Side-chain swaps in a minibinder against MraZ

The target was the transcriptional regulator MraZ from Chloroflexota.

Target sequence: MRQGEWAVFTGEYRHTVDDKGRLAIPARFRAQLEGGAVLSRWIDGCLAIHTRAGWDALSAKVSSLALTDPAGRLFERAIFAGALEAELDRQGRVLVPAYLRTEMGIGAEALVIGVRDHGEIWAPDRWQAYRREMDDPARFADAIRGLGI

Starting minibinder sequence: GEEEELKAFKEVEELNKRVNSFISSTLSKKGKKLKKYILLQTPVEEDGVLKLRVMLITREGIKIFTLEMTPETEKKELGKIKKSILDFLKKHQ

Predicted starting complex, target first:
């Protein structure tokens, strides 16, 4: 494990969403998104903001899944049906369309978190609920043990 | 602006390096085999201030510490983190 070195997509940041749906992306993340970003639905009821390279890699991985796998088909439909290309404006903000904000319960504030190779955008109350379940000692410890780490 | 945000991130990253060194030094002096816990450190922005969150993750639970960038609070919080880690390790020999 590298000491003190973080992936670019790391941390939790609370930012405001303006009346047009624009959300400032943490400054640390912006360079990785300058080549184009993709906004999609994501696991556990949030949005993901992907780098172009990350999105292409995800798309290639999904394309390699067996079409007879119901989980693979579900994942593909859930993620790709609502995905859209997005670009950061000069102030480092991304537009989150109203239909996605409504679906994810995002109002005037959002939590932007870094998850190693992508960002996630959460309604604050949903993130708090998710964290409370994740902070349950027995469940979190069991989940970590199941991953072998 | 962006320049101030990047500077704050750099400062928290340096704090993280100091915390890693402190914890690693503390654990190596105990000479214990320590595969029963996970220590995670991540930047967290609260109330417009970028801080360092330290999570000690164990079979029994999670302890969370949030460190600010001031030298005064850093030393106090590191002491609390050290105590919590040592107390946990005593219980889970």
């Amino acid at each position: 494990m590298r000491q003190g070195e973080w992936a670019v997509f790391t941390g939790e940041y609370r930012h405001t969403v303006d009346d047009k749906g624009r959300l400032a992306i943490p400054a640390r993340f912006r360079a990785q998104l300058e080549g184009g970003a993709v906004l999609s639905r994501w696991i556990d009821g949030c949005l993901a903001i992907h780098t172009r390279a990350g999105w292409d890699a995800l798309s290639a991985k999904v394309s390699s899944l067996a079409l007879t796998d119901p989980a693979g088909r579900l994942f593909e439909r859930a993620i790709f049906a609502g995905a859209l290309e997005a670009e950061l404006d000069r102030q480092g903000r991304v537009l989150v369309p109203a239909y996605l904000r409504t679906e994810m319960g995002i109002g005037a504030e959002a939590l932007v978190i870094g998850v190693r190779d992508h960002g996630e955008i959460w309604a604050p109350d949903r993130w708090q609920a998710y964290r409370r379940e994740m902070d349950d000692p027995a469940r979190f410890a069991d989940a970590i043990r199941g991953l072998g780490i | 602006g962006e320049e101030e945000e990047l500077k704050a991130f750099k400062e928290v990253e340096e704090l993280n390096k100091r915390v890693n060194s402190f914890i690693s030094s503390t654990l190596s002096k105990k000479g214990k085999k320590l595969k029963k816990y996970i220590l995670l450190q991540t930047p967290v922005e609260e109330d417009g201030v970028l801080k360092l969150r330290v999570m000690l993750i164990t079979r029994e639970g999670i302890k969370i510490f949030t460190l600010e960038m001031t030298p005064e609070t850093e030393k106090k919080e590191l002491g609390k983190i050290k105590k919590s880690i040592l107390d946990f390790l005593k219980k889970h020999q």

All structures were predictions, and effects on binding were computed from them rather than measured.

With N20Y/T66S, the first trial, the predicted affinity of the binder for the target rose sharply. N20, in the binder's first helix, had only grazed target Q3 and G4, and Y20 made no steady contact. Position 66, on the third strand, had no lasting partner before or after. The new contacts appeared on the first strand, where binder V44 packed against target E12, E45 formed a backbone hydrogen bond with target R14, and E46 packed against that same arginine. This extended strand pairing may explain the gain, but neither swap could be credited alone. The variant became the reference, the best design so far and the basis for further swaps.

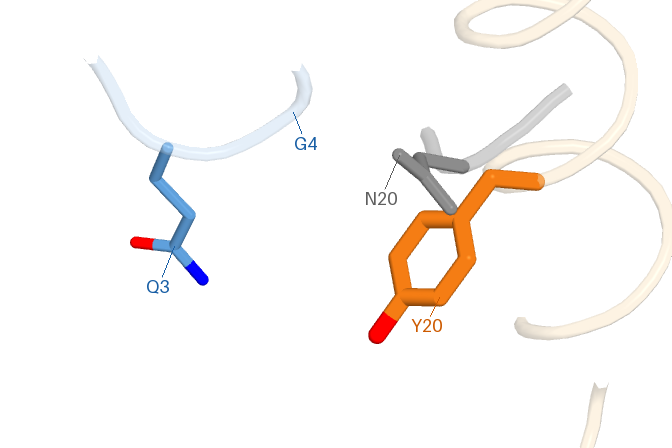
Binder swap N20Y near target Q3 and G4, with the old side chain in gray, the new one in orange and target residues in blue. Here and below, any dashes link polar atoms that lie close in one sampled model; the description keeps to bonds found in a majority of the models.

Next to the reference, the L50F/K63R variant of trial 2 was predicted to bind far worse. Binder L50, on the second strand, had lightly touched target Y13, while K63, in a loop, had packed against target P137. The variant could not be placed reliably on the target. Both new side chains were bulkier and may have fitted poorly, although their effects could not be separated. Neither was kept.

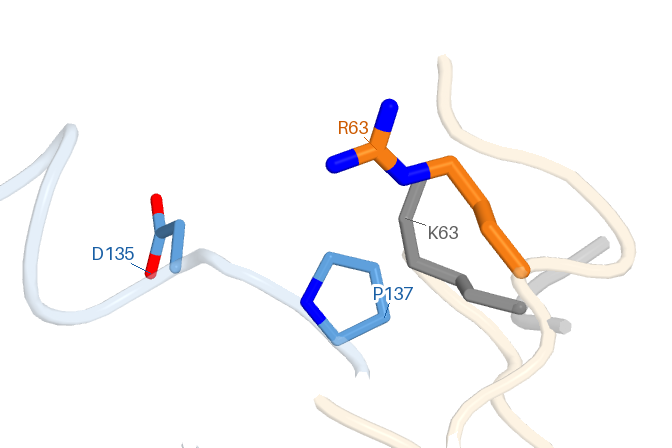
Binder swap K63R, with target D135 and P137.

In trial 3, K76E was predicted to make binding stronger. Neither lysine nor glutamate at this position in the binder's second helix had steady contact with the target. Elsewhere, binder R59 gained a hydrogen bond involving the backbone with target R145. The charge reversal might have suited a target surface bearing several arginines, but no direct contact explained the gain. K76E was carried into the reference.

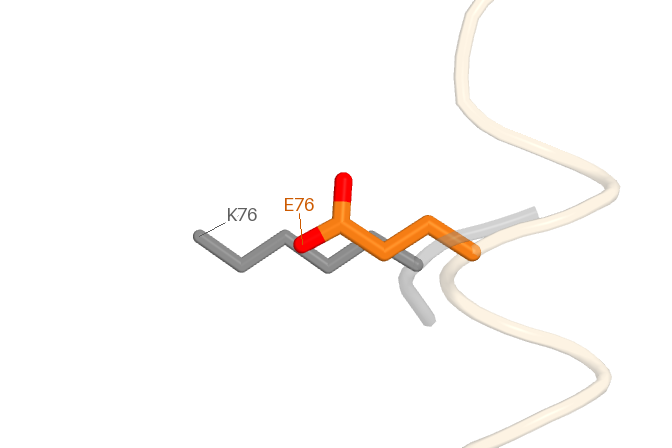
Binder swap K76E, with no target residue close enough to be drawn.

Trial 4 introduced E5W/F9E, and modelled binding deteriorated severely. Both positions lay in the first helix. Binder E5 had packed against target A27, hydrogen-bonded to its backbone and formed a salt bridge with target R30, while F9 had rested against target W6 and R28. No trustworthy arrangement of the complex emerged after the swaps. Tryptophan could not supply the salt bridge, and glutamate put a charge where an aromatic ring had packed, so either could have been responsible. The reference was retained.

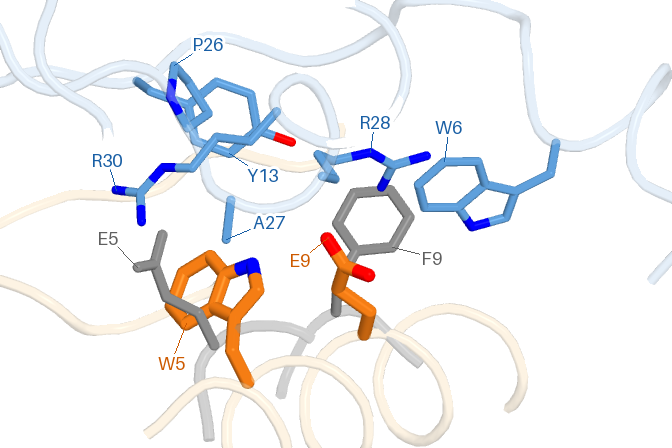
Binder swaps E5W/F9E, with target W6, Y13, P26, A27, R28 and R30.

Trial 5 assessed E2R/F9L, whose predicted binding was much weaker than that of the reference. Binder E2, near the start of the first helix, had formed its own salt bridge with target R30, and an arginine there would be expected to repel that partner. Leucine kept position 9 hydrophobic but lacked the flat ring that had met target W6 and R28. The variant's placement was too uncertain to show which change mattered, and it was discarded.

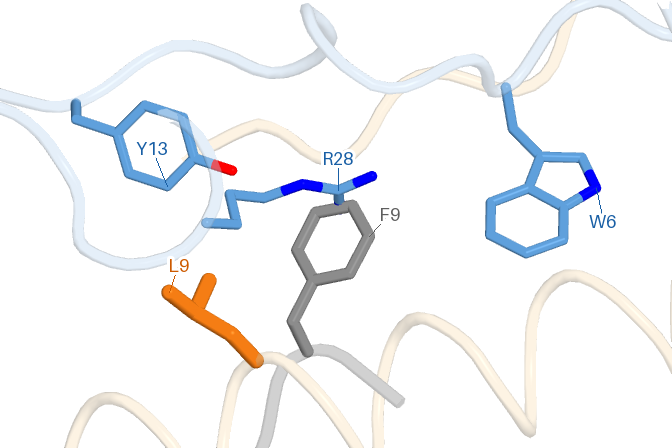
Binder swap F9L, with target W6, Y13 and R28.

The consequence of E13Y, in trial 6, was greatly weakened binding in the prediction. In the first helix, binder E13 had packed against target W6 and formed a salt bridge with target R28. With tyrosine, no dependable binding position was found. The neutral, bulkier ring presumably gave up the charge pairing without fitting beside the tryptophan, so E13 stayed.

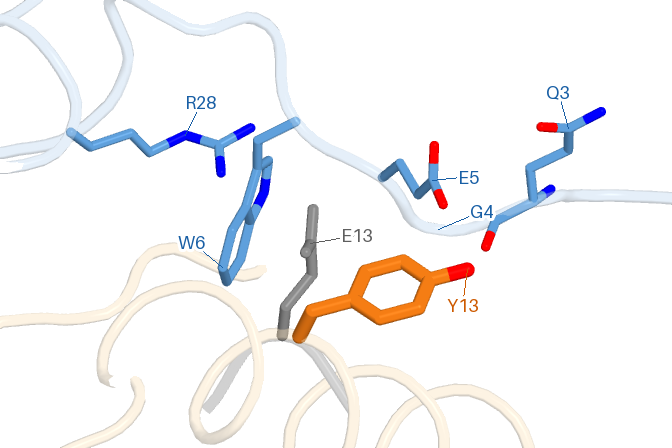
Binder swap E13Y, with the variant laid onto the earlier design's pose, beside target Q3, G4, E5, W6 and R28.

With G1S/I62E in trial 7, predicted affinity rose. Position 1 was the binder's amino terminus, and position 62 lay in the loop after the second strand. I62 had packed against target D135 and F140 in the starting design but no longer did so steadily in the reference, and neither new residue gained a stable partner. The contacts therefore left the improvement unexplained. Both swaps entered the reference.

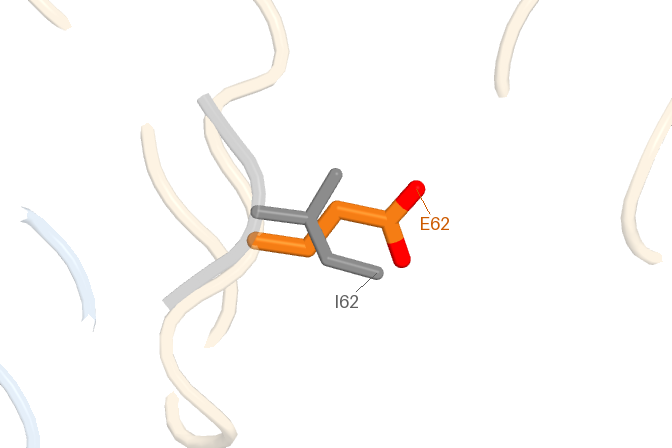
Binder swap I62E, with no target residue close enough to be drawn.

Compared with this reference, the variant carrying F9L alone was predicted in trial 8 to bind far worse. Leucine still packed against target R28 but lost target W6, and binder L6 lost its own contact with R28. This isolated the cost of the swap and suggested that hydrophobicity was not enough at position 9, where the phenylalanine ring spanned the tryptophan and the arginine. F9 was retained.

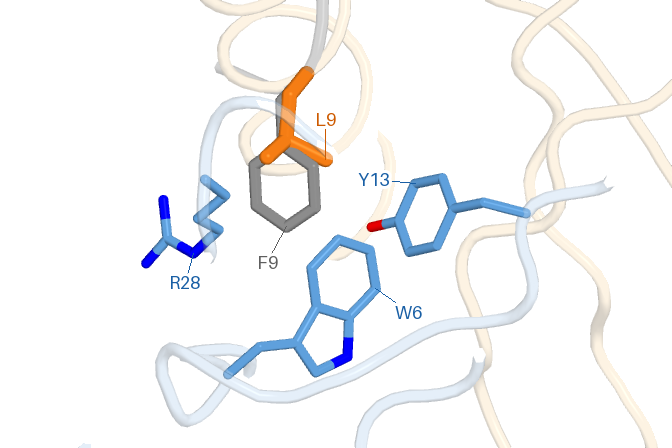
Binder swap F9L, with target W6, Y13 and R28.

According to the prediction for trial 9, E45F would make little difference to binding. On the first strand, binder E45 had formed backbone hydrogen bonds with target E12 and R14, packed against target Y13 and hydrogen-bonded to target H15. Phenylalanine kept the backbone bonds and the Y13 contact, and packed against H15 in place of the hydrogen bond. The position probably tolerated such different chemistry because much of its contribution came from the main chain. The swap was not adopted.

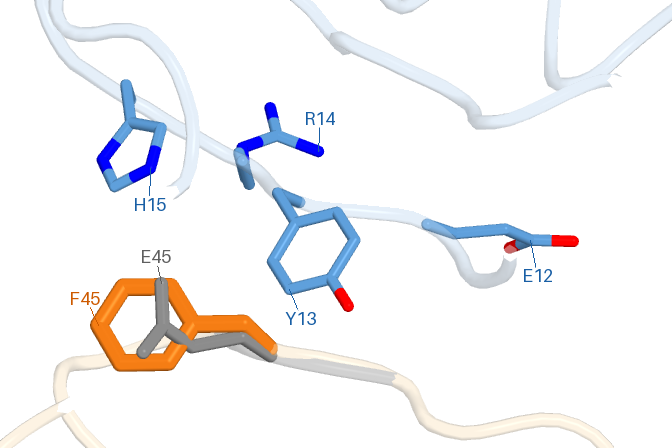
Binder swap E45F, with target E12, Y13, R14 and H15.

Trial 10 introduced L52F/R53E, and computed binding declined steeply. On the second strand, binder L52 had packed against target W6, while R53 had formed a salt bridge with target E12 despite lying near the like-charged target R131. E53 paired with R131 instead, but F52 made no steady contact. Binder Q41 also lost its hydrogen bond with W6, and E46 its packing against target R14. The new salt bridge apparently could not offset these losses, and the pair was rejected without either swap being singled out.

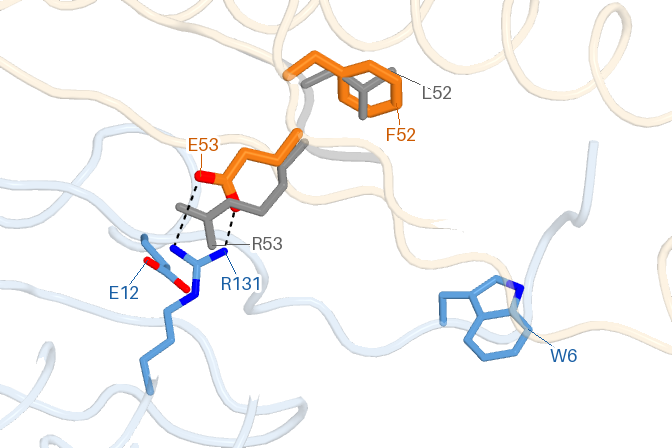
Binder swaps L52F/R53E, with target W6, E12 and R131.

Trial 11 examined E5D/F9M, for which predicted binding was weaker than that of the reference. Aspartate kept the charge at binder position 5 but, being shorter, only brushed target A27 and lost both the hydrogen bond to it and the salt bridge with target R30. Methionine packed against target Y13 and R28 but, like leucine, missed W6, and binder L6 again lost contact with R28. Reach and shape seemed to matter beyond charge and hydrophobicity, though the cost could not be divided between the swaps. Neither was kept.

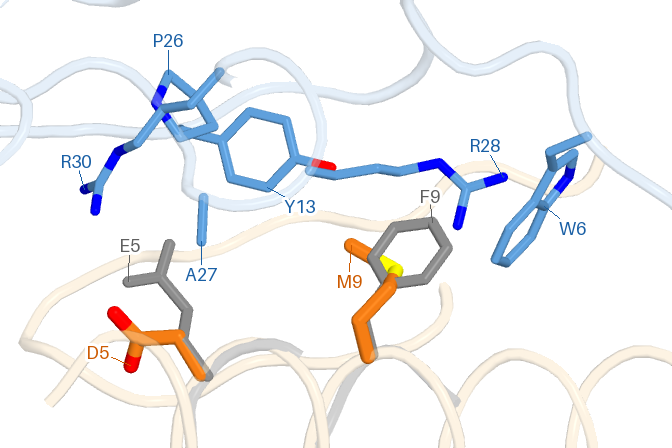
Binder swaps E5D/F9M, with target W6, Y13, P26, A27, R28 and R30.

The predicted result of V12Y/G61M, in trial 12, was a large loss of binding. Binder V12, in the first helix, had packed against target W6, and G61, in the loop after the second strand, had just skimmed target P137, A138 and A141. The variant had no convincing placement on the target. Both swaps added bulk where small residues had lain close to the target, making crowding at either site plausible. The reference stood.

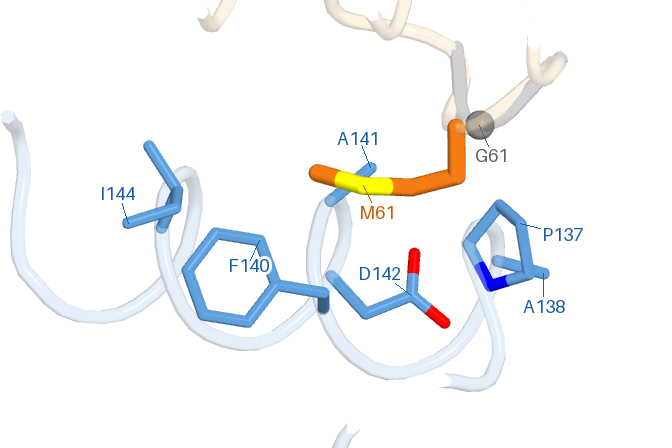
Binder swap G61M, with the variant laid onto the earlier design's pose, beside target P137, A138, F140, A141, D142 and I144.

With T58I/G61F in trial 13, modelled affinity fell sharply. Binder T58 had lain in marginal contact with target A141, in the same loop as G61. Despite their greater hydrophobic surface, neither I58 nor F61 touched the target steadily. The loop may have needed glycine's small size or backbone flexibility, although position 61 was never changed alone. Both swaps were dropped.

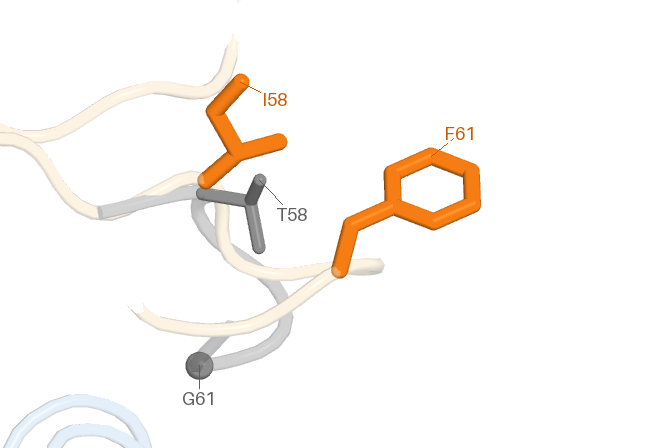
Binder swaps T58I/G61F, with the old binder laid onto the new pose and no target residue close enough to be drawn.

Relative to the reference, the N16Q variant of trial 14 was expected to bind much worse. In the first helix, binder N16 had hydrogen-bonded to the backbone of target G4 and packed against target W6. Glutamine, one methylene longer, held neither contact. Binder F9 and V12 also lost W6, and L6 lost target R28, although F9 gained target Y13 and binder T42 gained target G11. The longer amide seemed to have unsettled the seating of the helix, and N16 was kept.

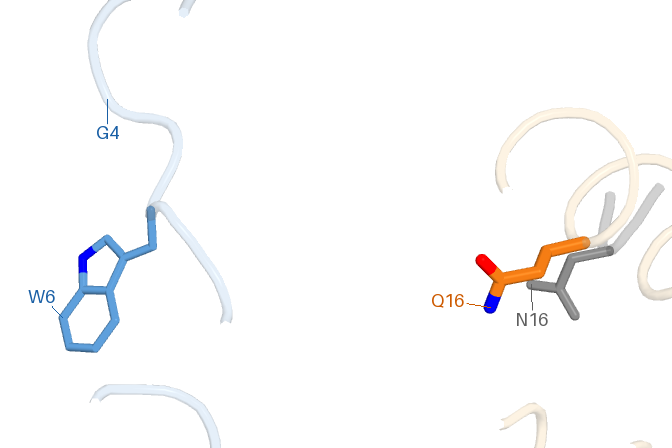
Binder swap N16Q, with target G4 and W6.

In trial 15, K17R/E60R was predicted to leave binding about the same. Binder R17 packed against target G4 from the first helix, as K17 had, without the lysine's close approach to the like-charged target R2. In the loop, binder R60 made the same faint contact with target A141 and R145 as E60. These positions appeared peripheral, and the reference was unchanged.

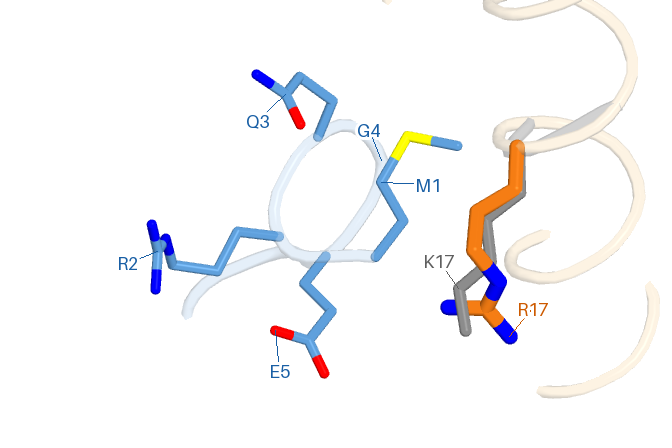
Binder swap K17R, with target M1, R2, Q3, G4 and E5.

The best design overall was that of trial 7, carrying G1S/N20Y/I62E/T66S/K76E. Its interface was predicted with confidence, and its computed binding was far stronger than that of the starting design. Of its new residues, only Y20 had steady contact with the target, packing against Q3 in this model, so the gains were probably largely indirect.

Final minibinder sequence: SEEEELKAFKEVEELNKRVYSFISSTLSKKGKKLKKYILLQTPVEEDGVLKLRVMLITREGEKIFSLEMTPETEKEELGKIKKSILDFLKKHQ

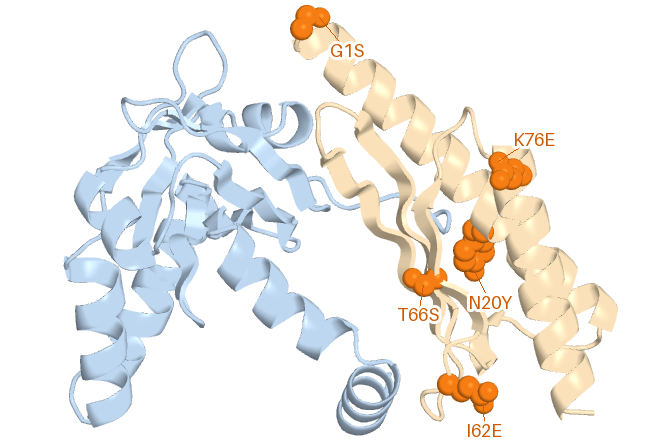
The final complex, with the target in pale blue, the binder in pale orange and side chains that differ from the start as orange spheres.

The predictions favored a binder that enclosed target W6 with an aromatic ring at position 9, modest aliphatic side chains at 12 and 52, glutamate at 13 and a short amide at 16. They favored glutamates at binder positions 2, 5 and 13 to meet target R30 and R28, and backbone pairing of binder P43 and E45 with target E12 and R14, where position 45 also accepted an aromatic side chain. Binder I38, L40, I57 and K63 supplied further packing along the target helix from P137 to I144. The changes to avoid were removing the ring of F9, lengthening N16 and replacing E13 with tyrosine. Paired swaps also argued, less conclusively, against shortening E5, removing the negative charges facing target R30, or adding bulk at binder positions 12, 52 and 61.